# Shaping a minibinder against a Flavobacteriales monooxygenase

The target is an antibiotic biosynthesis monooxygenase from Flavobacteriales.

Target sequence: MLDALIVRVVRLTFSPDKVAAFDALYGRFESRIQAQPGCRMVRAMKVSDHPCQRATLSFWETQEDLDTYRKSALFAEVWPAAKALFAAPPEAQSYELNGDVPGAIFGA

Starting binder sequence: SIRDELRGKSFGAQMLIIIRRLGDAADAAGVSSRQSQRFYDEFEIIFSEPDPDTVSDEELIEAAAEVVDRLEAAGFDPELIRRLRRILR

Computed backbone of the complex, before any changes:
């Protein structure tokens, strides 16, 4: 495979009373998202100076793998459930990773 | 029609119907990786609207049509654009 790895960051904003609900939702879905074809890793992150924000970081082997996830029944279950908790529109960006991927990040 | 498919469905089911119908057409047209990223990002945005309980079927279709207008302005193949509009008709 010579295609660049896709890195996707999604930043999410919640009202204070919904942040814990998002954390629980993410915990229910993390392993299923990780199991999607071509998903190398997915993690939720806190935003250090924004306590009502979270970000998700995911790595995908190809754009086609990410597109397939976004057409999946799993995404159709996850995204509306997360959306019900948003206080602001999500901010998302995909990047094509330049160079080799550090193997230690993904583990064995 | 897509209106018949959407009638009575949950928001998640409607989202799946729309993105699969339009996404399958874009995939079959062989859009570039950059265009595919743009395509799916646009639909992710309109499905992130904060009030899924009040959005009507027609509002969803109109939002999807507005995405198609933006894809046209971005230089997507005119034949694909015509097909996407036909799906939403």
């Amino acid at each position: 495979m010579l295609d660049a790895l896709i890195v996707r960051v999604v930043r999410l904003t919640f009202s204070p009373d919904k942040v814990a609900a998002f954390d629980a939702l993410y915990g229910r879905f993390e392993s299923r998202i990780q199991a999607q074809p071509g998903c190398r890793m997915v993690r939720a992150m806190k935003v250090s100076d924004h306590p009502c924000q979270r970000a998700t970081l995911s790595f995908w082997e190809t754009q086609e793998d990410l597109d397939t996830y976004r057409k999946s029944a799993l995404f159709a279950e996850v995204w509306p459930a997360a959306k019900a908790l948003f206080a602001a529109p999500p901010e998302a960006q995909s990047y094509e990773l330049n160079g080799d991927v550090p193997g230690a990040i993904f583990g064995a | 029609s897509i209106r018949d498919e959407l009638r009575g469905k949950s928001f998640g089911a409607q989202m799946l119907i729309i993105i699969r119908r339009l996404g399958d057409a874009a995939d079959a047209a062989g859009v570039s990786s950059r265009q595919s990223q743009r395509f799916y990002d646009e639909f992710e945005i309109i499905f992130s609207e904060p009030d899924p309980d009040t959005v009507s079927d027609e509002e969803l279709i109109e939002a999807a049509a507005e995405v198609v207008d933006r894809l046209e302005a971005a230089g997507f193949d005119p034949e694909l654009i015509r097909r996407l509009r036909r799906i939403l008709r």

Nothing here has been measured: all structures and effects on binding are computed predictions.

## The helices facing target R70 and K71

Trial 1 makes the replacements D24Y, S36F, Q37T and Y40E, after which the binder shows a predicted loss in affinity relative to the parent sequence, meaning the best design so far. In the binder's second helix, D24 forms a salt bridge with target K71. In its third, S36 hydrogen-bonds to target D67, Q37 rests on target Q63 and S94, and Y40 covers target D67, R70 and K71. The variant cannot be docked reliably, so its contacts are unknown, but trading a ring for an acid beside D67 looks costly.

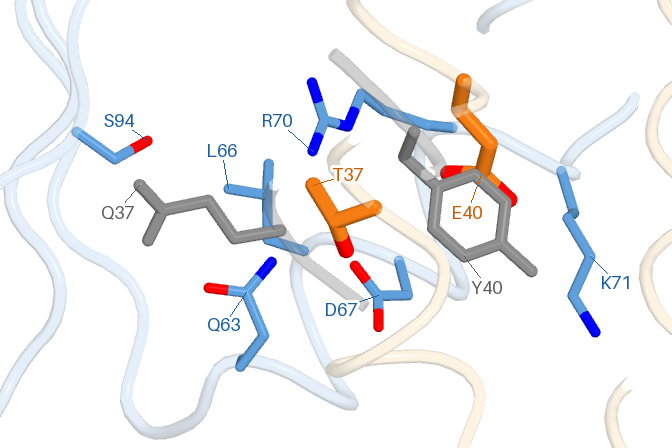
Q37T and Y40E overlaid on the parent pose near target Q63, D67, R70 and K71, with old side chains gray, new ones orange and target residues blue. Dashes in these pictures mark polar contacts in a single prediction; the discussion ignores those that don't recur across predictions.

With Y40F, D41P and E44S present in trial 2, predicted binding is diminished. Binder D41 and E44 normally pair with target R8 and R70. These replacements remove the acids and put a proline, which lacks a backbone amide hydrogen, inside a helix. Either could explain why no dependable complex emerges.

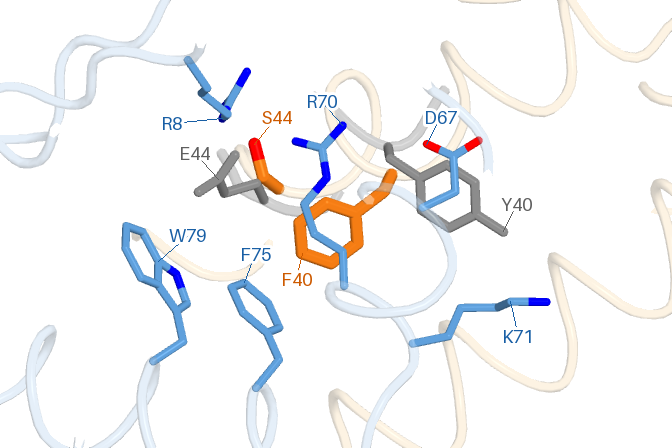
Y40F and E44S overlaid on the parent pose near target R8, R70, F75 and W79.

Trial 3 sets the I19Y, F47L and S48I variant against the parent sequence, and the variant is predicted to bind more weakly. Binder I19 leans on target K71, F47 grazes target W79 and K83, and S48 meets target K83 and P90. Extra bulk at 19 and 48 may crowd the interface, though the variant's placement is too uncertain to tell.

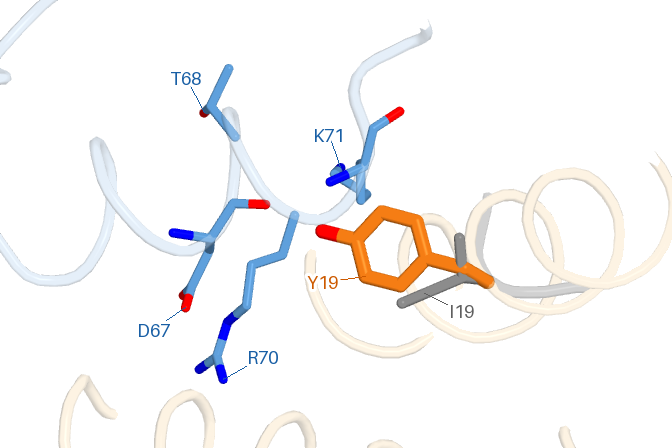
I19Y overlaid on the parent pose near target D67, R70 and K71.

With R20Q and F47Y installed, trial 4 is expected to give an inferior binder. Binder R20 donates a hydrogen bond to the backbone of target K71. Glutamine is shorter, and tyrosine adds a hydroxyl at 47, but without a trustworthy structure the contacts do not explain the loss.

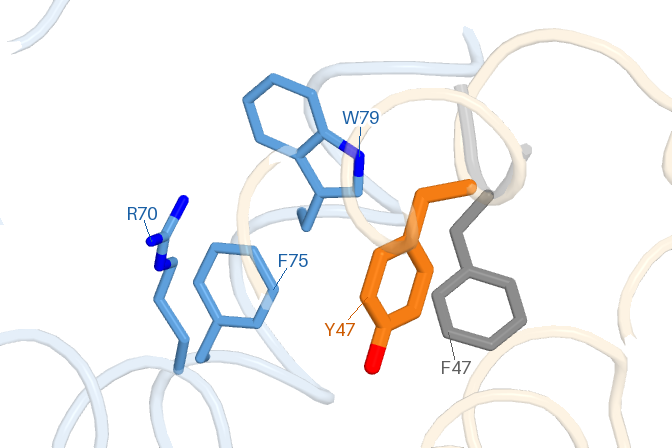
F47Y overlaid on the parent pose near target R70, F75 and W79.

After R20K, E44M and F47W in trial 5, computed affinity falls. Besides pairing with arginines, binder E44 lies against target F75 and W79. Methionine could offer those rings a nonpolar surface but cannot supply the charge. That is only a candidate cause, since the variant has no settled position on the target.

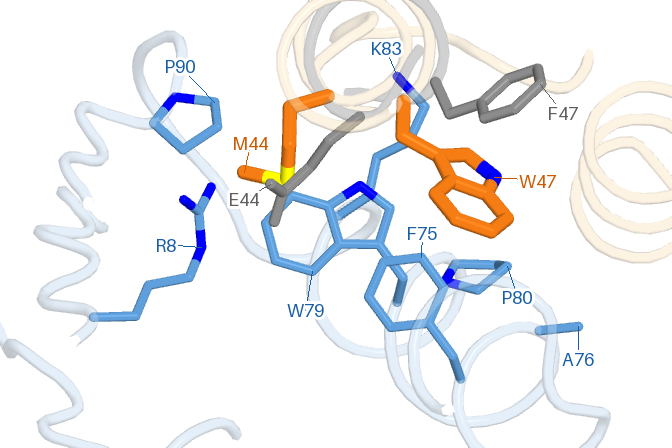
E44M and F47W overlaid on the parent pose near target R8, F75, W79 and K83.

In the presence of D24N and F47Q, trial 6, modelled binding appears reduced. Asparagine keeps the shape of binder D24 without the charge that attracts target K71, while glutamine removes a ring that may support the binder's own fold. The new contacts are unresolved, and the starting design remains the parent sequence.

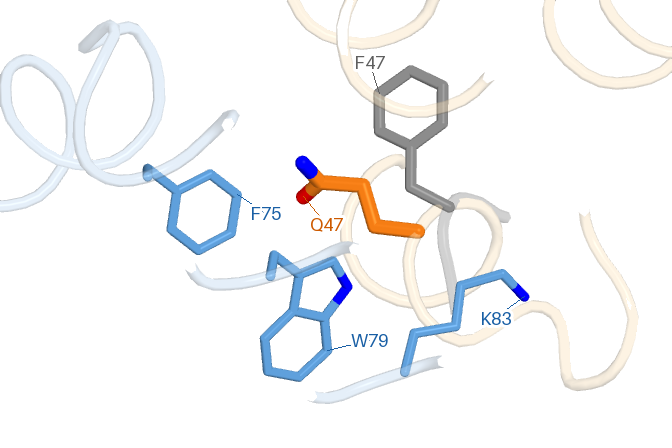
F47Q overlaid on the parent pose near target F75, W79 and K83.

## Around target R8, Q63 and the neighboring helix

Trial 7 compares M15F and Q37D with the parent sequence: the variant is predicted to bind tighter. Where binder Q37 simply rested on the surface, D37 forms salt bridges with target R8 and R70 and hydrogen bonds with Q63 and S94. These plausibly outweigh its closeness to the like charge of target D67.

Binder F15 touches only target A76 in this model, whereas M15 also reached F75, W79 and P80, and binder E44 loses its link to target R8. The contacts point to D37 as the source of the gain, although it is not tested alone. Both replacements carry forward.

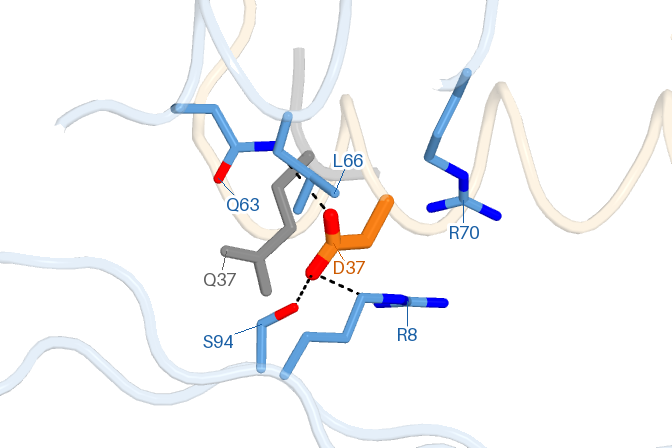
Q37D among target R8, Q63, R70 and S94.

With R20F and D27S installed in trial 8, the binder is expected to be far inferior. Phenylalanine cannot reproduce the hydrogen bond from binder R20 to the backbone of target K71, and serine cannot reproduce binder D27's salt bridge to that lysine. No convincing complex forms, so easing repulsion between D27 and target D67 seems poor compensation.

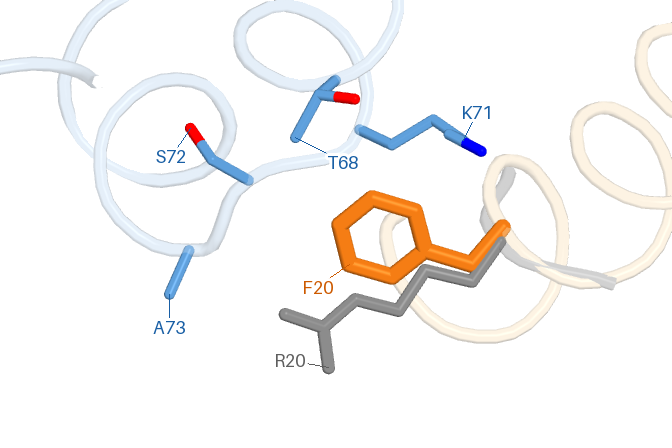
R20F overlaid on the parent pose near target K71, S72 and A73.

After D37T and E44Y, trial 9 shows a large predicted loss in affinity. Binder D37 and E44 both pair with target R70, and both become neutral. The new arrangement is uncertain, but stripping negative charge from this basic patch is a likely cause.

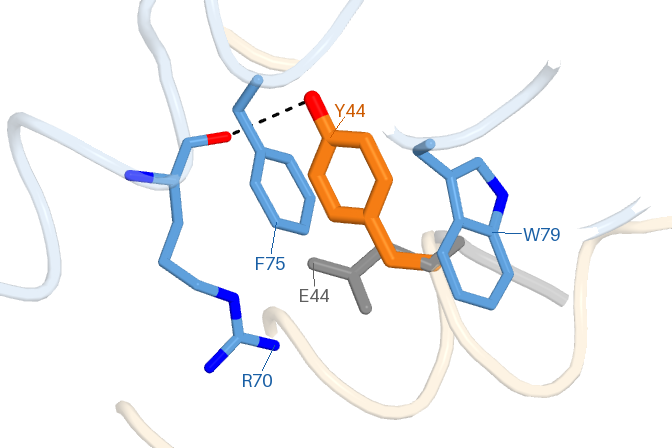
E44Y beside target R70, F75 and W79.

When trial 10 introduces L16Y, D24E, S36Y and E44R, modelled binding is sharply diminished. Binder L16 sits against target S72 and A73, and S36 against target Q63 and D67, where tyrosines may not fit. Arginine at 44 would also face the positive charge of target R70. These remain inferences, as the variant cannot be placed reliably.

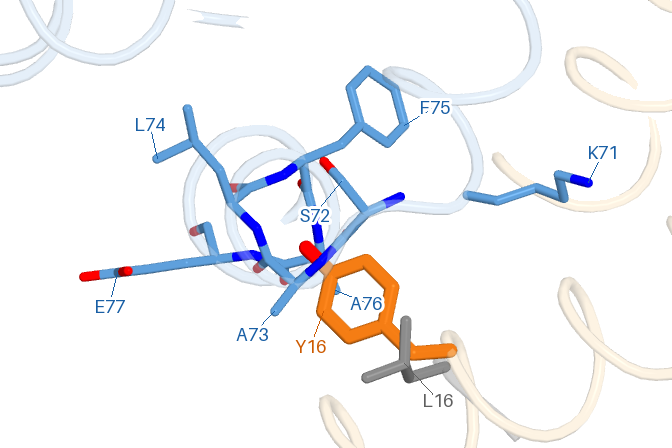
L16Y overlaid on the parent pose near target S72, A73 and A76.

## The edges at target E96 and K83

Trial 11 tests G12N, I19V, S33K and P52N, and this variant is predicted to bind tighter than the parent sequence. Binder S33, in the third helix, reached only target Q63. The longer K33 gives up a hydrogen bond there, but lies along target I6 and Q63 and forms a salt bridge with E96.

Elsewhere on the binder, N12 only brushes the target, V19 keeps the contact with target K71, and loop residue N52, like the proline before it, finds no steady partner. The new charge pair is the most visible explanation, though it is not isolated. All four replacements are kept.

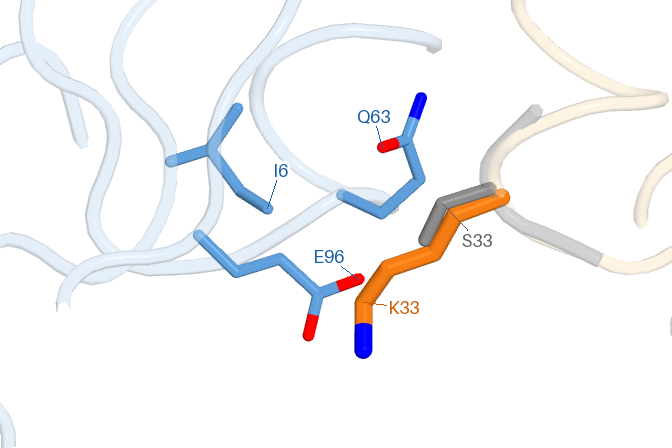
S33K beside target I6, Q63 and E96.

With Y40F, S48A and P50L installed, trial 12 is expected to give a superior binder. Binder F40 covers target D67 and R70 as tyrosine did, and also meets K71. A48 settles against target K83, which serine only skimmed, and L50 makes a backbone hydrogen bond to K83 where proline had no lasting contact.

Removing proline frees a backbone amide and may let the loop approach the target. Binder F11 and N12 also gain packing nearby, although V19, K33 and S36 lose some. All three replacements join the parent sequence.

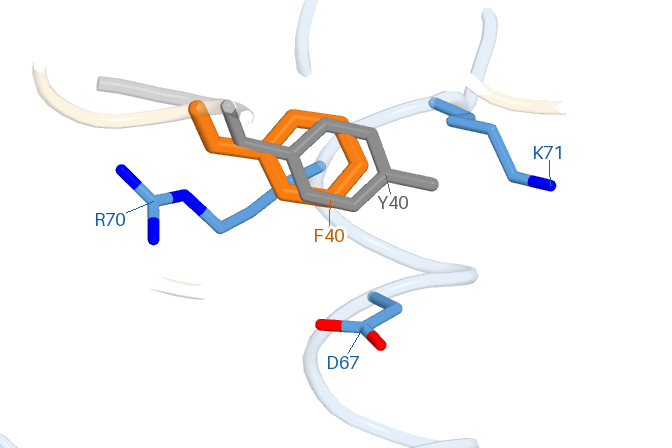
Y40F beside target D67, R70 and K71.

After K33R, I45F and N52A in trial 13, predicted affinity drops. Binder R33 keeps the bridge to target E96 and adds one to D3, and F45 reaches target P89 where isoleucine merely grazed P90. However, N52 in the parent sequence now hydrogen-bonds to target K83 and the backbone of P80, and alanine loses these bonds. Binder F47 and A48 also let go of K83, suggesting that this edge matters more than the added contacts.

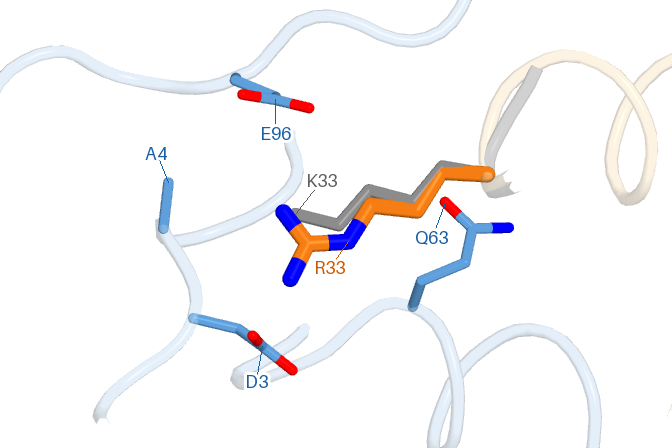
K33R beside target D3, Q63 and E96.

## The central acids and the ring at binder position 40

In the presence of G23E, D37E and F40Q, trial 14, computed binding is greatly diminished. Binder G23 lies close to target K71, with perhaps little room for a side chain. Glutamate lengthens the well-connected acid at 37, and glutamine removes the flat face resting on target R70 and K71. With no credible bound structure, the blame cannot be divided.

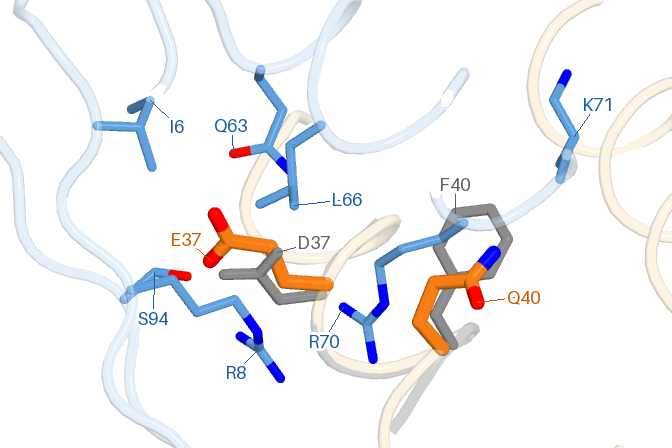
D37E and F40Q overlaid on the parent pose near target R8, Q63, R70 and S94.

Trial 15 sets F11Q, G23Y, E44W and N52Q against the parent sequence: the variant is predicted to bind far more weakly. It gives up the binder F11 ring that covers target P80 and K83, and the E44 charge that pairs with target R70. It also enlarges 23 and lengthens the hydrogen-bonding side chain at 52. Any of these could contribute, and the new contacts cannot be read reliably.

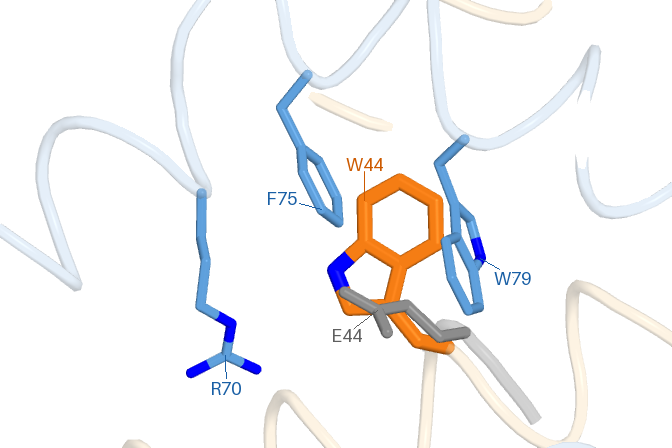
E44W beside target R70, F75 and W79.

With D41E and E44D installed in trial 16, the binder is expected to be inferior. Binder D41 paired with target R8 and R70, but E41 makes only glancing contact with R70. The shorter D44 keeps target R70 and W79 but loses F75, and binder D37 also loses its bridge to R70. Since net charge is unchanged, the reach of each acid appears to matter.

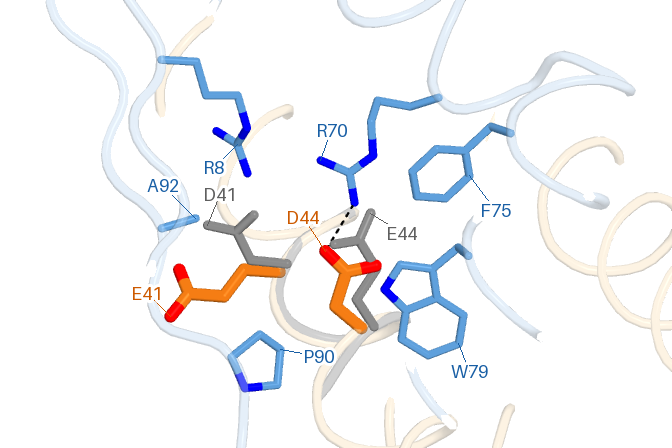
D41E and E44D among target R8, R70, F75 and W79.

After D37I and F40M, trial 17 shows a loss in computed affinity. Binder I37 merely rests on target Q63, without aspartate's salt bridges and hydrogen bonds. M40 touches target R70 alone, where the ring also spanned D67 and K71. The bridges from binder D24 to target K71 and binder K33 to target E96 disappear too, so the center may help position the outer contacts.

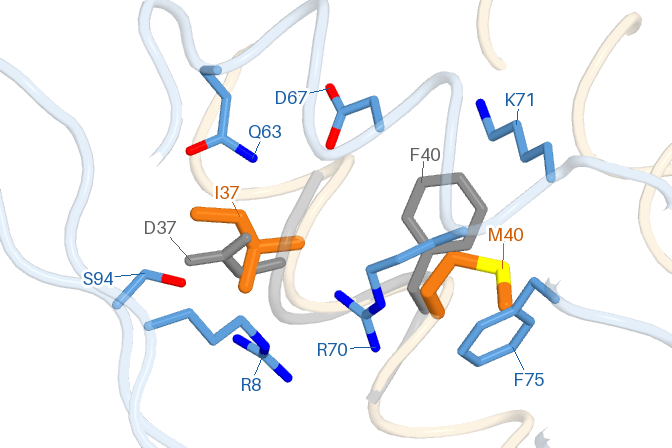
D37I and F40M among target R8, Q63, D67, R70 and K71.

## Along the target from K71 to K83

With N12G and R20Q present in trial 18, predicted binding appears essentially unaffected. Glycine loosens the contact of binder position 12 with target A76 and P80, while Q20 keeps the hydrogen bond to the backbone of target K71 and lies against that residue. Unless the effects cancel, both positions have some latitude, which makes F47Y the likelier problem in trial 4. The parent sequence stays.

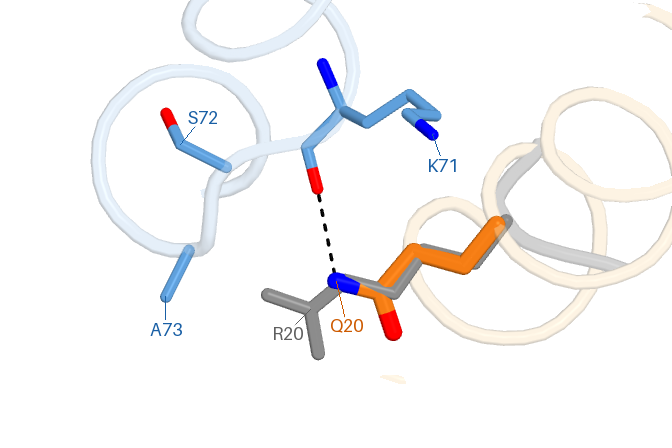
R20Q beside target K71, S72 and A73.

Trial 19 compares F40Y and A48S with the parent sequence, and the two designs are predicted to bind about the same. Binder Y40 covers the same residues as phenylalanine and adds a backbone hydrogen bond to target R70, while S48 touches target W79 instead of K83. Undoing these two replacements from trial 12 costs little, which points to P50L as the main source of that gain. Neither reversal is kept.

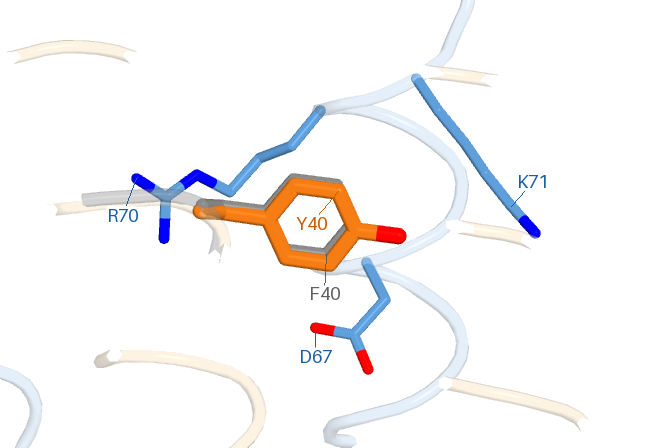
F40Y beside target D67, R70 and K71.

## What this target wants from a binder

The best design comes from trial 12 and is predicted to bind far better than the start, with a confidently modelled interface. It carries G12N, M15F, I19V, S33K, Q37D, Y40F, S48A, P50L and P52N.

Final binder sequence: SIRDELRGKSFNAQFLIIVRRLGDAADAAGVSKRQSDRFFDEFEIIFAELDNDTVSDEELIEAAAEVVDRLEAAGFDPELIRRLRRILR

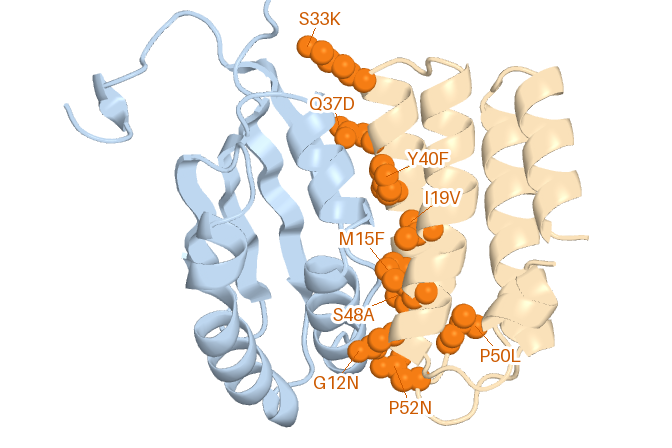
The final complex, with the target pale blue, the binder pale orange and side chains that differ from the start as orange spheres.

The predictions favor acids of the right length facing target R8 and R70: aspartate at binder positions 37 and 41, and glutamate at 44, long enough to lie against target F75 and W79 as well. Beside them, position 40 suits an aromatic ring, either phenylalanine or tyrosine.

Around this center, the favored binder meets target K71 with acids at 24 and 27 and a hydrogen-bond donor at 20, target D67 with serine at 36, and target E96 with lysine at 33. Nonpolar binder F11, F15 and L16 cover the target from A73 to K83, while a loop with leucine in place of proline at 50 and asparagine at 52 hydrogen-bonds to target P80 and K83.

The predictions disfavor neutralizing, reversing or resizing the central acids, losing the ring at 40, and stripping partners from target K71 or K83. Variants that replace binder F47 or add bulk at 19, 23 or 36 also fare worse. Because these replacements all come in combinations, the broad pattern is firmer than the verdict on any single one.